Nanobody substitutions at the surface of a Chloroflexota VOC domain protein

The target is a VOC domain-containing protein from Chloroflexota, and the sequence used here may be a single domain of it. The binding site spans helix, strand and loop, and mixes hydrophobic side chains with exposed backbone and charges of both signs.

Target sequence: MAAVVRCQHICLLTDRLRETRDFYANTLGLTPAYYDETVGVLAITLADGFVLRFEAKGPPEPDGIRFIGLELSSFEAVDDLYEELARRILIVEDLRARYATAKGPYGFIIADPNGYRLKLFKYGPKVQP

Starting nanobody (VHH): QVQLQESGGGLVQAGGSLRLSCAASGRTEGIYMAAWFRQTPGKEREFVAAIRMDGSGPLYADSVKGRLTISRGNAKNTVSLQMNVLKPDDTAVYYCAAEVGTDGELQLYWGQGTQVTVSS

This is the structural model for those sequences.
Amino acid sequence: MAAVVRCQHICLLTDRLRETRDFYANTLGLTPAYYDETVGVLAITLADGFVLRFEAKGPPEPDGIRFIGLELSSFEAVDDLYEELARRILIVEDLRARYATAKGPYGFIIADPNGYRLKLFKYGPKVQP
Amino acid sequence: QVQLQESGGGLVQAGGSLRLSCAASGRTEGIYMAAWFRQTPGKEREFVAAIRMDGSGPLYADSVKGRLTISRGNAKNTVSLQMNVLKPDDTAVYYCAAEVGTDGELQLYWGQGTQVTVSS
């Protein structure tokens, strides 16, 4: 019997591939592993090997995806990114107060150029007794 | 530099409707996304809705889904918020915001706000 070993990637639609590349690379600091406008592919490989892939094959379809959880390396990284982004882009939801002392996703939610919601977080609590 | 001007606020009875409008002027060619936020005294500004300037991808806060609709306005560089079945809890100052960008660099601009008051 075959067994699934991991979720290796997800592929999302976009009709704004260059803007998507620029957002992930410049706004989130996620340098693409692969980008080709002619083929119509952007691929971002995270530290654990998971690939966030975009294909220029149609309009984005964000409504079926509640959010994509992107875990940061530390609570300080979450706060630093929030302070950098909050003056430049819309914060769809701020979860930091809710999970500062409680177990859960200490972080915040933004949207990429396609409307895909990204939860940028670290599992808490941030403040440990 | 982008300037945002809200209009359409006012006093309305519960169950009523209002249509807010936001017009952008200045260097508008870089406006990427427009949004509405609202704020009640003593609370932080709350996201309400956003839309891409091409009219696609409307996003809504969970608290307003089904009653509030964001859309492109008829005039160039205009965004509207249709507000139906208004409740006293919708009383707030409503702010227009715009993300303005060139090649991956984004900047957020705010309007001055328009008061919406919903009487019971």
């Amino acid at each position: 019997m075959a067994a699934v070993v991991r979720c290796q990637h997800i592929c999302l639609l976009t009709d704004r591939l260059r803007e998507t590349r620029d957002f992930y690379a410049n706004t989130l600091g996620l340098t693409p592993a692969y980008y080709d406008e002619t083929v119509g592919v952007l691929a971002i490989t995270l530290a654990d090997g998971f690939v966030l892939r975009f294909e220029a094959k149609g309009p984005p379809e964000p409504d079926g995806i509640r959010f994509i959880g992107l875990e940061l390396s530390s609570f300080e990284a979450v706060d630093d990114l929030y302070e950098e982004l909050a003056r430049r882009i819309l914060i769809v939801e701020d979860l930091r107060a809710r999970y500062a002392t409680a177990k859960g996703p200490y972080g915040f939610i933004i949207a990429d150029p396609n409307g895909y919601r990204l939860k940028l977080f670290k599992y808490g609590p941030k403040v440990q007794p | 530099q982008v300037q945002l001007q809200e209009s359409g606020g006012g006093l309305v009875q519960a169950g009523g409707s209002l249509r807010l409008s936001c017009a952008a002027s200045g260097r508008t060619e870089g406006i990427y996304m427009a949004a509405w936020f609202r704020q009640t005294p003593g609370k932080e500004r709350e996201f309400v809705a956003a839309i891409r300037m091409d009219g696609s991808g409307p996003l809504y806060a969970d608290s307003v889904k089904g009653r509030l609709t964001i859309s492109r306005g008829n005039a160039k560089n205009t965004v509207s918020l249709q507000m139906n079945v208004l409740k006293p809890d919708d009383t707030a100052v409503y702010y227009c915001a715009a993300e303005v960008g060139t090649d991956g660099e984004l900047q957020l601009y705010w309007g001055q706000g328009t008061q919406v008051t919903v009487s019971s």

Residues are numbered sequentially along each chain, without an antibody numbering scheme. All structures and outcomes here are computed predictions, and none has been tested experimentally.

In the starting complex, target L90 is surrounded by binder M33, A35, F37, E99 and L108, and target V92 meets binder F47. Binder Y32 and R52 lie against target P113. In the binder's framework, Y60 makes a backbone hydrogen bond to target R117, and D62 forms a salt bridge with target R66.

The first variant changes L to V at position 108, in CDR3, and is predicted to bind far more weakly. The leucine rests against target R88, I89 and L90, whereas with valine the nanobody cannot be placed reliably, so there are no new contacts to compare. The shorter, beta-branched side chain may fail to reach this loop. The starting design remains the running best.

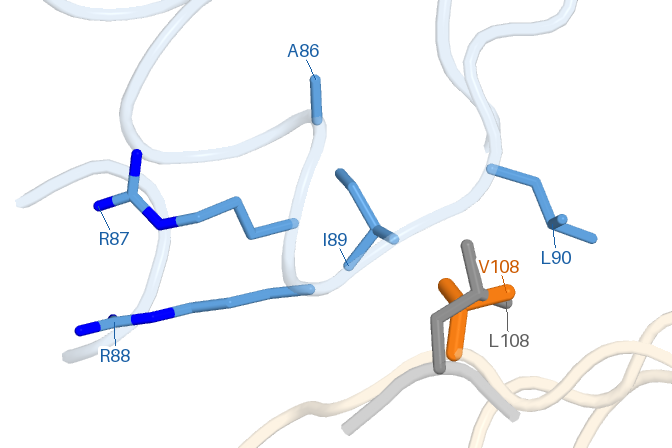
L to V at position 108 beside target A86 to L90, with the old side chain in gray, the new one in orange and target residues in blue. In every panel, a dashed line is a polar contact in that particular model; the discussion ignores those that don't recur across predictions.

Changing E to Q at position 99, also in CDR3, has a large positive predicted effect. Both side chains contact target I89 and L90 and hydrogen bond to the L90 backbone, but glutamine adds a bond to the backbone of target R88. Its amide can donate as well as accept hydrogen bonds and carries no charge, which probably suits exposed backbone among hydrophobic side chains. Contacts shift elsewhere too: binder R52 gains a salt bridge with target D15, while binder D54 loses its bridge with target R16. This variant becomes the running best.

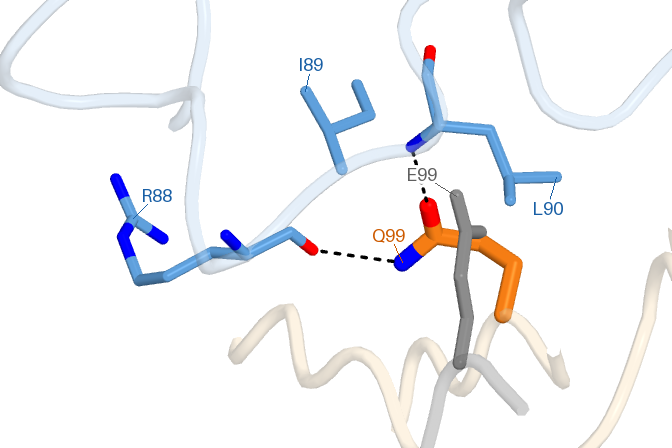
E to Q at position 99, with target R88, I89 and L90.

With Q to D at position 107, in CDR3, the design scores about level with the running best. Either residue only grazes target R88, and the new negative charge forms no salt bridge with it. The running best is unchanged.

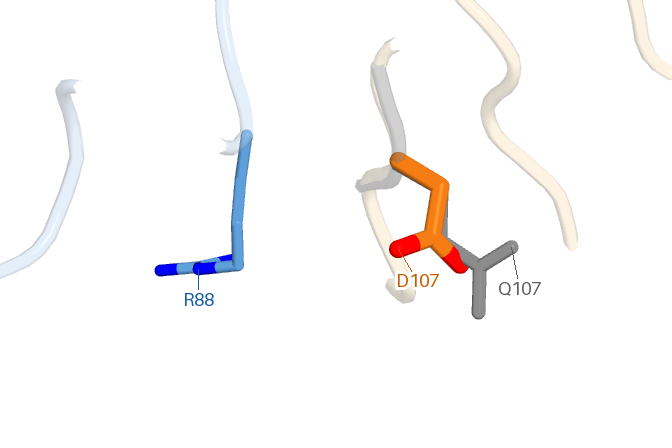
Q to D at position 107, with target R88.

Substituting L to R at position 59, in CDR2, is expected to reduce affinity sharply. Leucine lies against target R117. Arginine keeps that contact, reaches target V92 and forms a salt bridge with target E93, but it also puts a positive charge next to R117, and the bridge from binder D62 to target R66 disappears. The repulsion and the lost bridge plausibly outweigh the gains, and leucine stays.

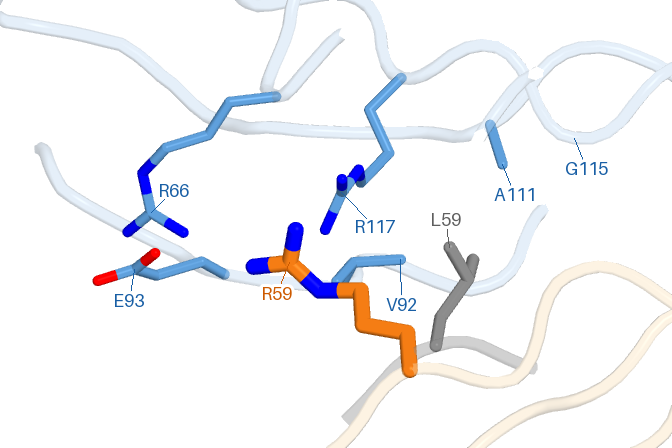
L to R at position 59, with target R66, V92, E93 and R117.

A variant with R to H at position 52, in CDR2, underperforms in silico. Arginine pairs with target D15 and touches target P60 and N114, although it sits near the like charge of target R16. Histidine instead hydrogen bonds to R16 and to the backbone of target P113. These bonds apparently do not make up for the salt bridge and the longer reach, so arginine is retained.

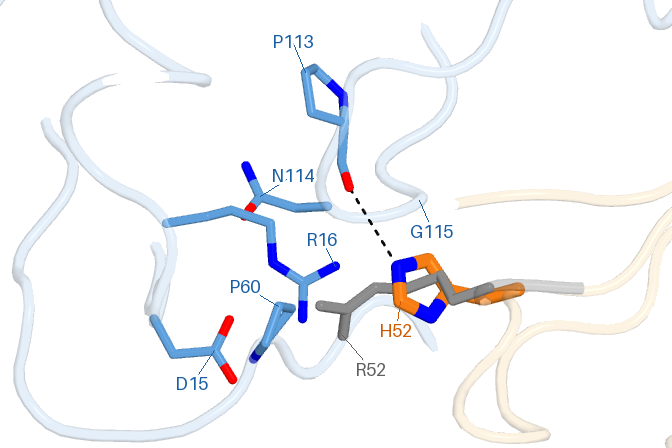
R to H at position 52, with target D15, R16, P60, P113 and N114.

The next variant combines Y to F at position 32, in CDR1, with P to I at position 58, in CDR2, and scores below the running best. Phenylalanine keeps the tyrosine's contact with target P113 and adds one with target R16, while position 58 only skims target D63 with either residue. These contacts do not explain the decline. Losing the hydroxyl or the proline's backbone restraint could matter, but the two cannot be separated, and neither substitution is kept.

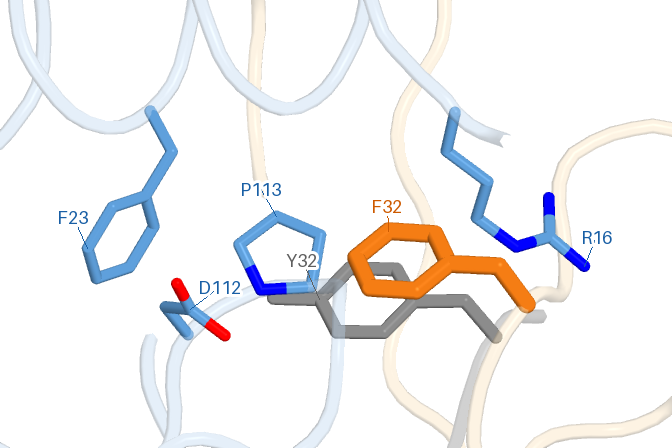
Y to F at position 32, with target R16, F23, D112 and P113.

Pairing G to I at position 57, in CDR2, with Q to D at position 107 gives a design that is predicted to bind more tightly. Glycine hardly reaches target P62, whereas isoleucine rests on both target P60 and P62, whose rings offer a nonpolar surface. Binder D54 also regains its salt bridge with target R16, and position 107 stays at the fringe of target R88. Since the aspartate alone made no clear difference, the isoleucine is the likelier source of the gain. Both substitutions pass into the running best.

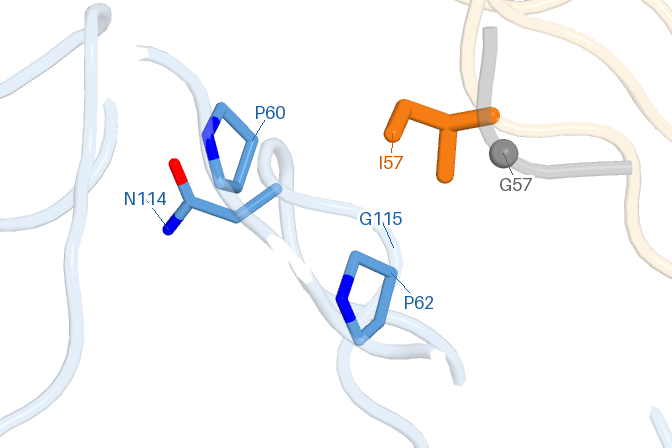
G to I at position 57, with target P60, P62, N114 and G115.

For R to F at position 52 together with I to W at position 57, the predicted effect is strongly negative. Phenylalanine lies along target P113, N114 and G115, but cannot reproduce the arginine's salt bridge with target D15 or its hydrogen bond to the P113 backbone. Tryptophan touches target P62 and G115, and neither new residue holds target P60. Aromatic bulk seems a poor exchange for those interactions, though the cost cannot be assigned to either substitution. Both are dropped.

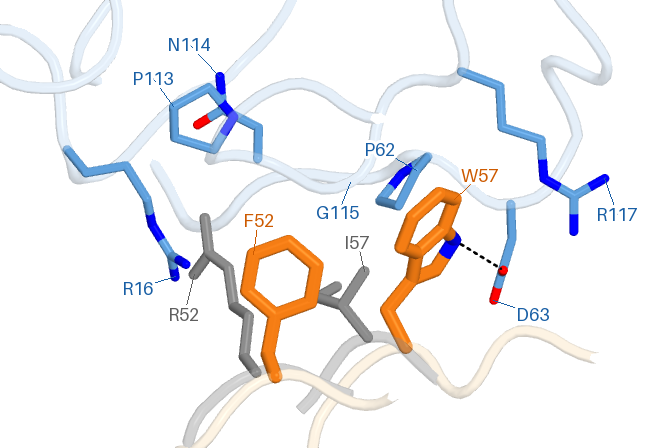
R to F at position 52 and I to W at position 57, with target P62, P113, N114 and G115.

Changing L to W at position 106, in CDR3, leaves predicted binding about the same. In the running best, leucine contacts target F23, and tryptophan extends this to target T27 and I89. There appears to be room for a large ring, but covering more surface brings no clear benefit in itself. The variant is not adopted.

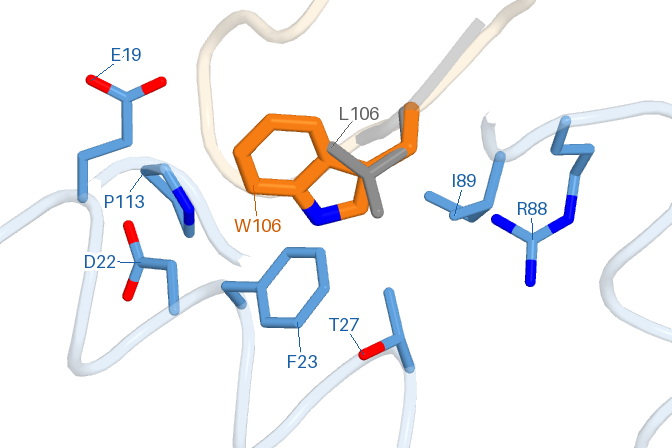
L to W at position 106, with target F23, T27 and I89.

The variant carrying G to D at position 104, in CDR3, performs much like the running best in silico. Glycine makes a backbone hydrogen bond to target N26, which aspartate only brushes. Meanwhile binder T102 picks up a backbone hydrogen bond to N26 and contacts with target E19 and F23, so the loop seems to trade one set of interactions for a comparable one. Glycine stays.

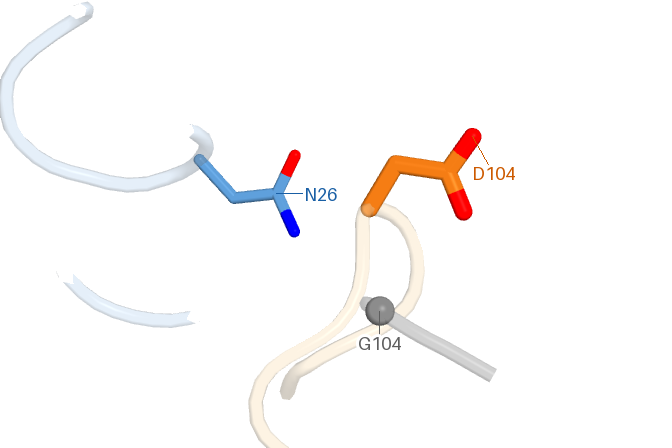
G to D at position 104 near target N26, with the old binder laid onto the new pose.

Combining Y to T at position 32 with R to Y at position 52 is expected to reduce affinity greatly. Threonine loses the ring's contact with target P113 and finds no stable partner. The tyrosine at 52 touches P113 and hydrogen bonds to the backbone of target D112, but the salt bridge with target D15 is gone. Farther away, binder I57 loses target P62, and binder Q99 loses its bond to the target R88 backbone, suggesting that the whole nanobody sits differently. Either substitution could be responsible, and neither is carried forward.

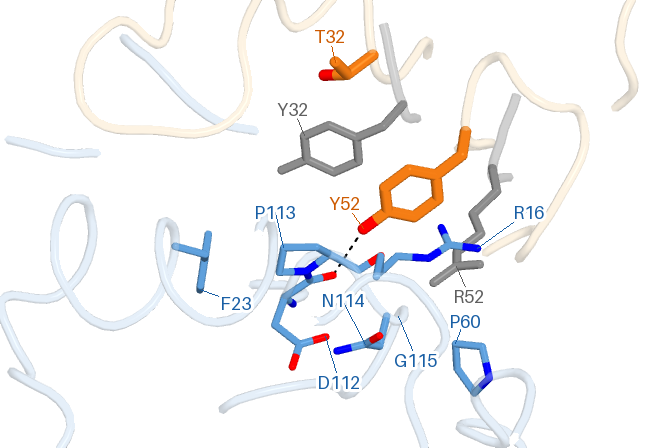
R to Y at position 52 and Y to T at position 32, with target R16, P60, D112 and P113.

With L to Y at position 106, the design outperforms the running best in silico. Where leucine meets only target F23, tyrosine contacts target F23, T27 and I89 and hydrogen bonds to the F23 backbone. Tryptophan reached the same residues without that bond and gave no gain, which points to the hydroxyl as the useful addition. This variant becomes the running best.

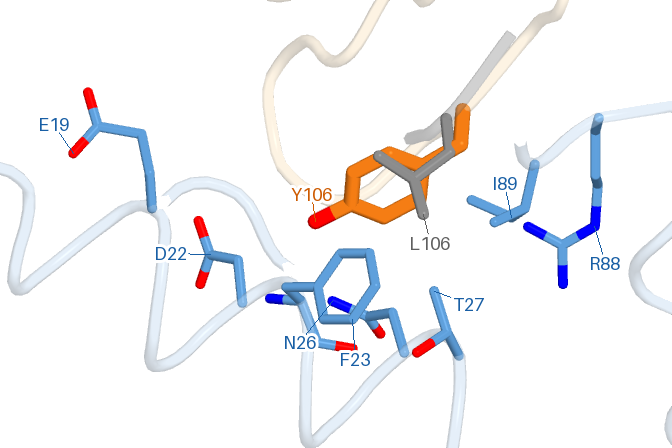
L to Y at position 106, with target F23, N26, T27 and I89.

A variant with I to L at position 57 and G to R at position 104 scores far below the running best. Leucine keeps the contacts with target P60 and P62 and adds target N114. Arginine, replacing a glycine that here only grazes target D22 and N26, lies against N26 and makes a backbone hydrogen bond to target R88. These local gains do not account for the result. Binder R52, however, leaves target D15 and P60 and pairs with target E19, a rearrangement that may be costly and could stem from either substitution. Both are set aside.

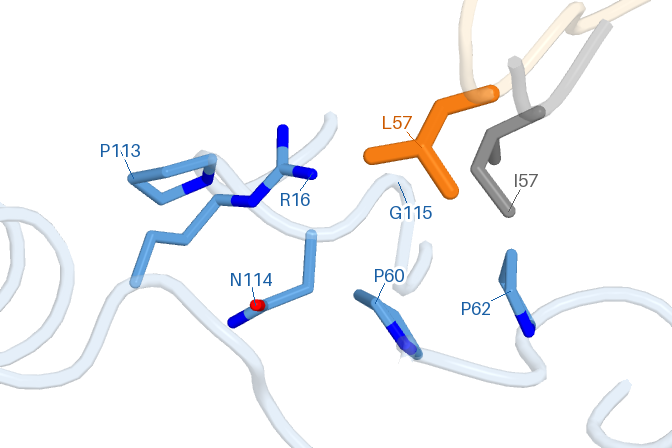
I to L at position 57, with target P60, P62 and N114.

Substituting Y to D at position 106 has a negative predicted effect. Aspartate hydrogen bonds to target T27 and touches target R88 and I89, but gives up both the ring contact and the backbone bond with target F23. Binder Q99 also loses its bond to the R88 backbone. A short, charged side chain seems unable to span this partly hydrophobic patch, and tyrosine is retained.

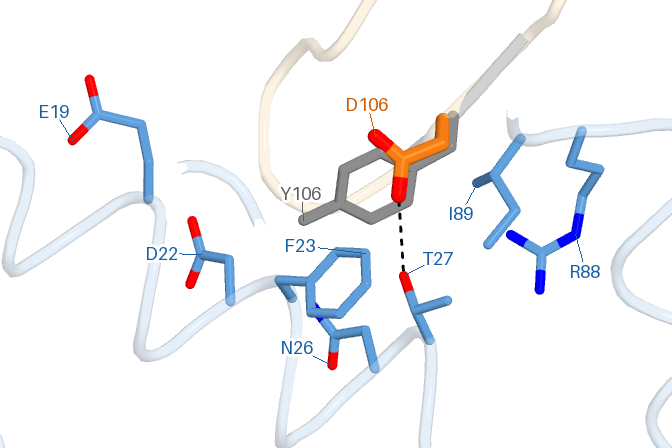
Y to D at position 106, with target F23, T27, R88 and I89.

The design with Y to R at position 106 is predicted to bind more weakly than the running best. Of the tyrosine's partners, arginine keeps only target I89, losing target F23 and T27. Because both charges fall short here, the common cause is probably the missing interactions with F23. Tyrosine again stays.

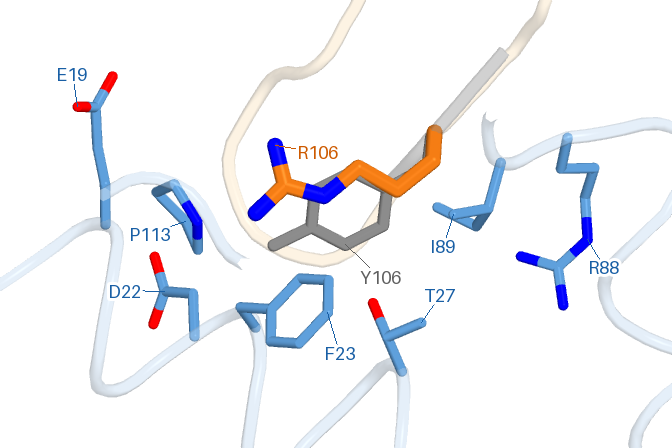
Y to R at position 106, with target F23, T27 and I89.

Changing D to W at position 54, in CDR2, has an essentially neutral predicted effect. Aspartate forms a salt bridge with target R16 but sits close to the like charge of target D15, while tryptophan lies against target R16 and E19. Removing an attraction and a repulsion while adding surface contact may roughly balance out. The substitution is not kept.

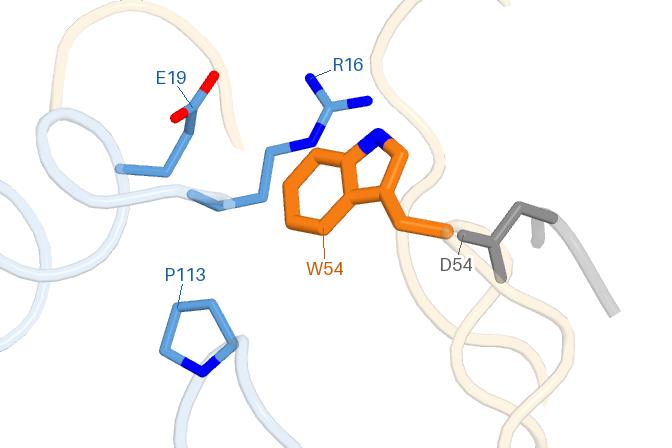
D to W at position 54, with target R16, E19 and P113.

The best design overall carries G to I at position 57, E to Q at position 99, L to Y at position 106 and Q to D at position 107. It is predicted to bind far more tightly than the starting nanobody, and its interface is modelled with confidence.

Final sequence: QVQLQESGGGLVQAGGSLRLSCAASGRTEGIYMAAWFRQTPGKEREFVAAIRMDGSIPLYADSVKGRLTISRGNAKNTVSLQMNVLKPDDTAVYYCAAQVGTDGEYDLYWGQGTQVTVSS

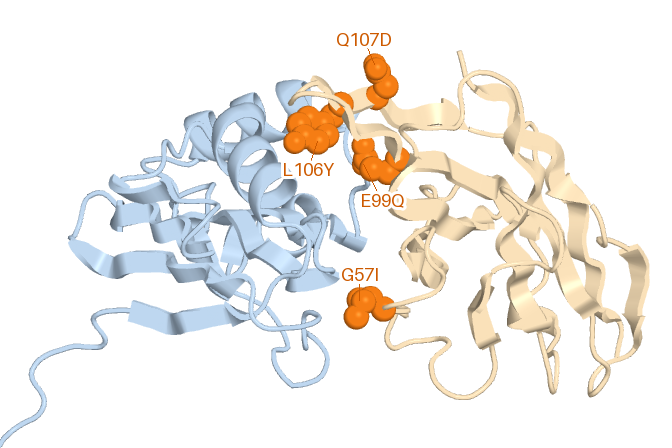
The whole final complex, with the target in pale blue, the binder in pale orange and the side chains that differ from the start as orange spheres.

The predictions favor a binder that encloses target L90 with hydrophobic side chains and hydrogen bonds to the exposed backbone nearby. In CDR3, that means a neutral amide at 99 for the backbone of target R88 and L90, leucine in preference to valine at 108, and tyrosine at 106 to cover target F23, T27 and I89 while bonding to the F23 backbone. In CDR2, they favor arginine at 52 paired with target D15, leucine over arginine at 59, and probably isoleucine at 57 against target P60 and P62. Binder M33, A35, F37, F47, Y60 and D62 make the same contacts in the starting and final designs, but no variant tests them.

The predictions argue against a charge at binder position 106, glutamate at 99, a positive charge beside target R117, and replacing binder R52 with a ring. Substitutions at binder positions 32 and 58, leucine or tryptophan at 57, and arginine at 104 appear only in pairs that underperform, so their individual effects remain uncertain. Tryptophan at 54 and aspartate at 104 or 107 are tolerated without clear benefit. Extra contact alone is a poor guide on this surface, and the clearest predicted gains from single substitutions come from uncharged side chains that both fit against the target and hydrogen bond to its backbone.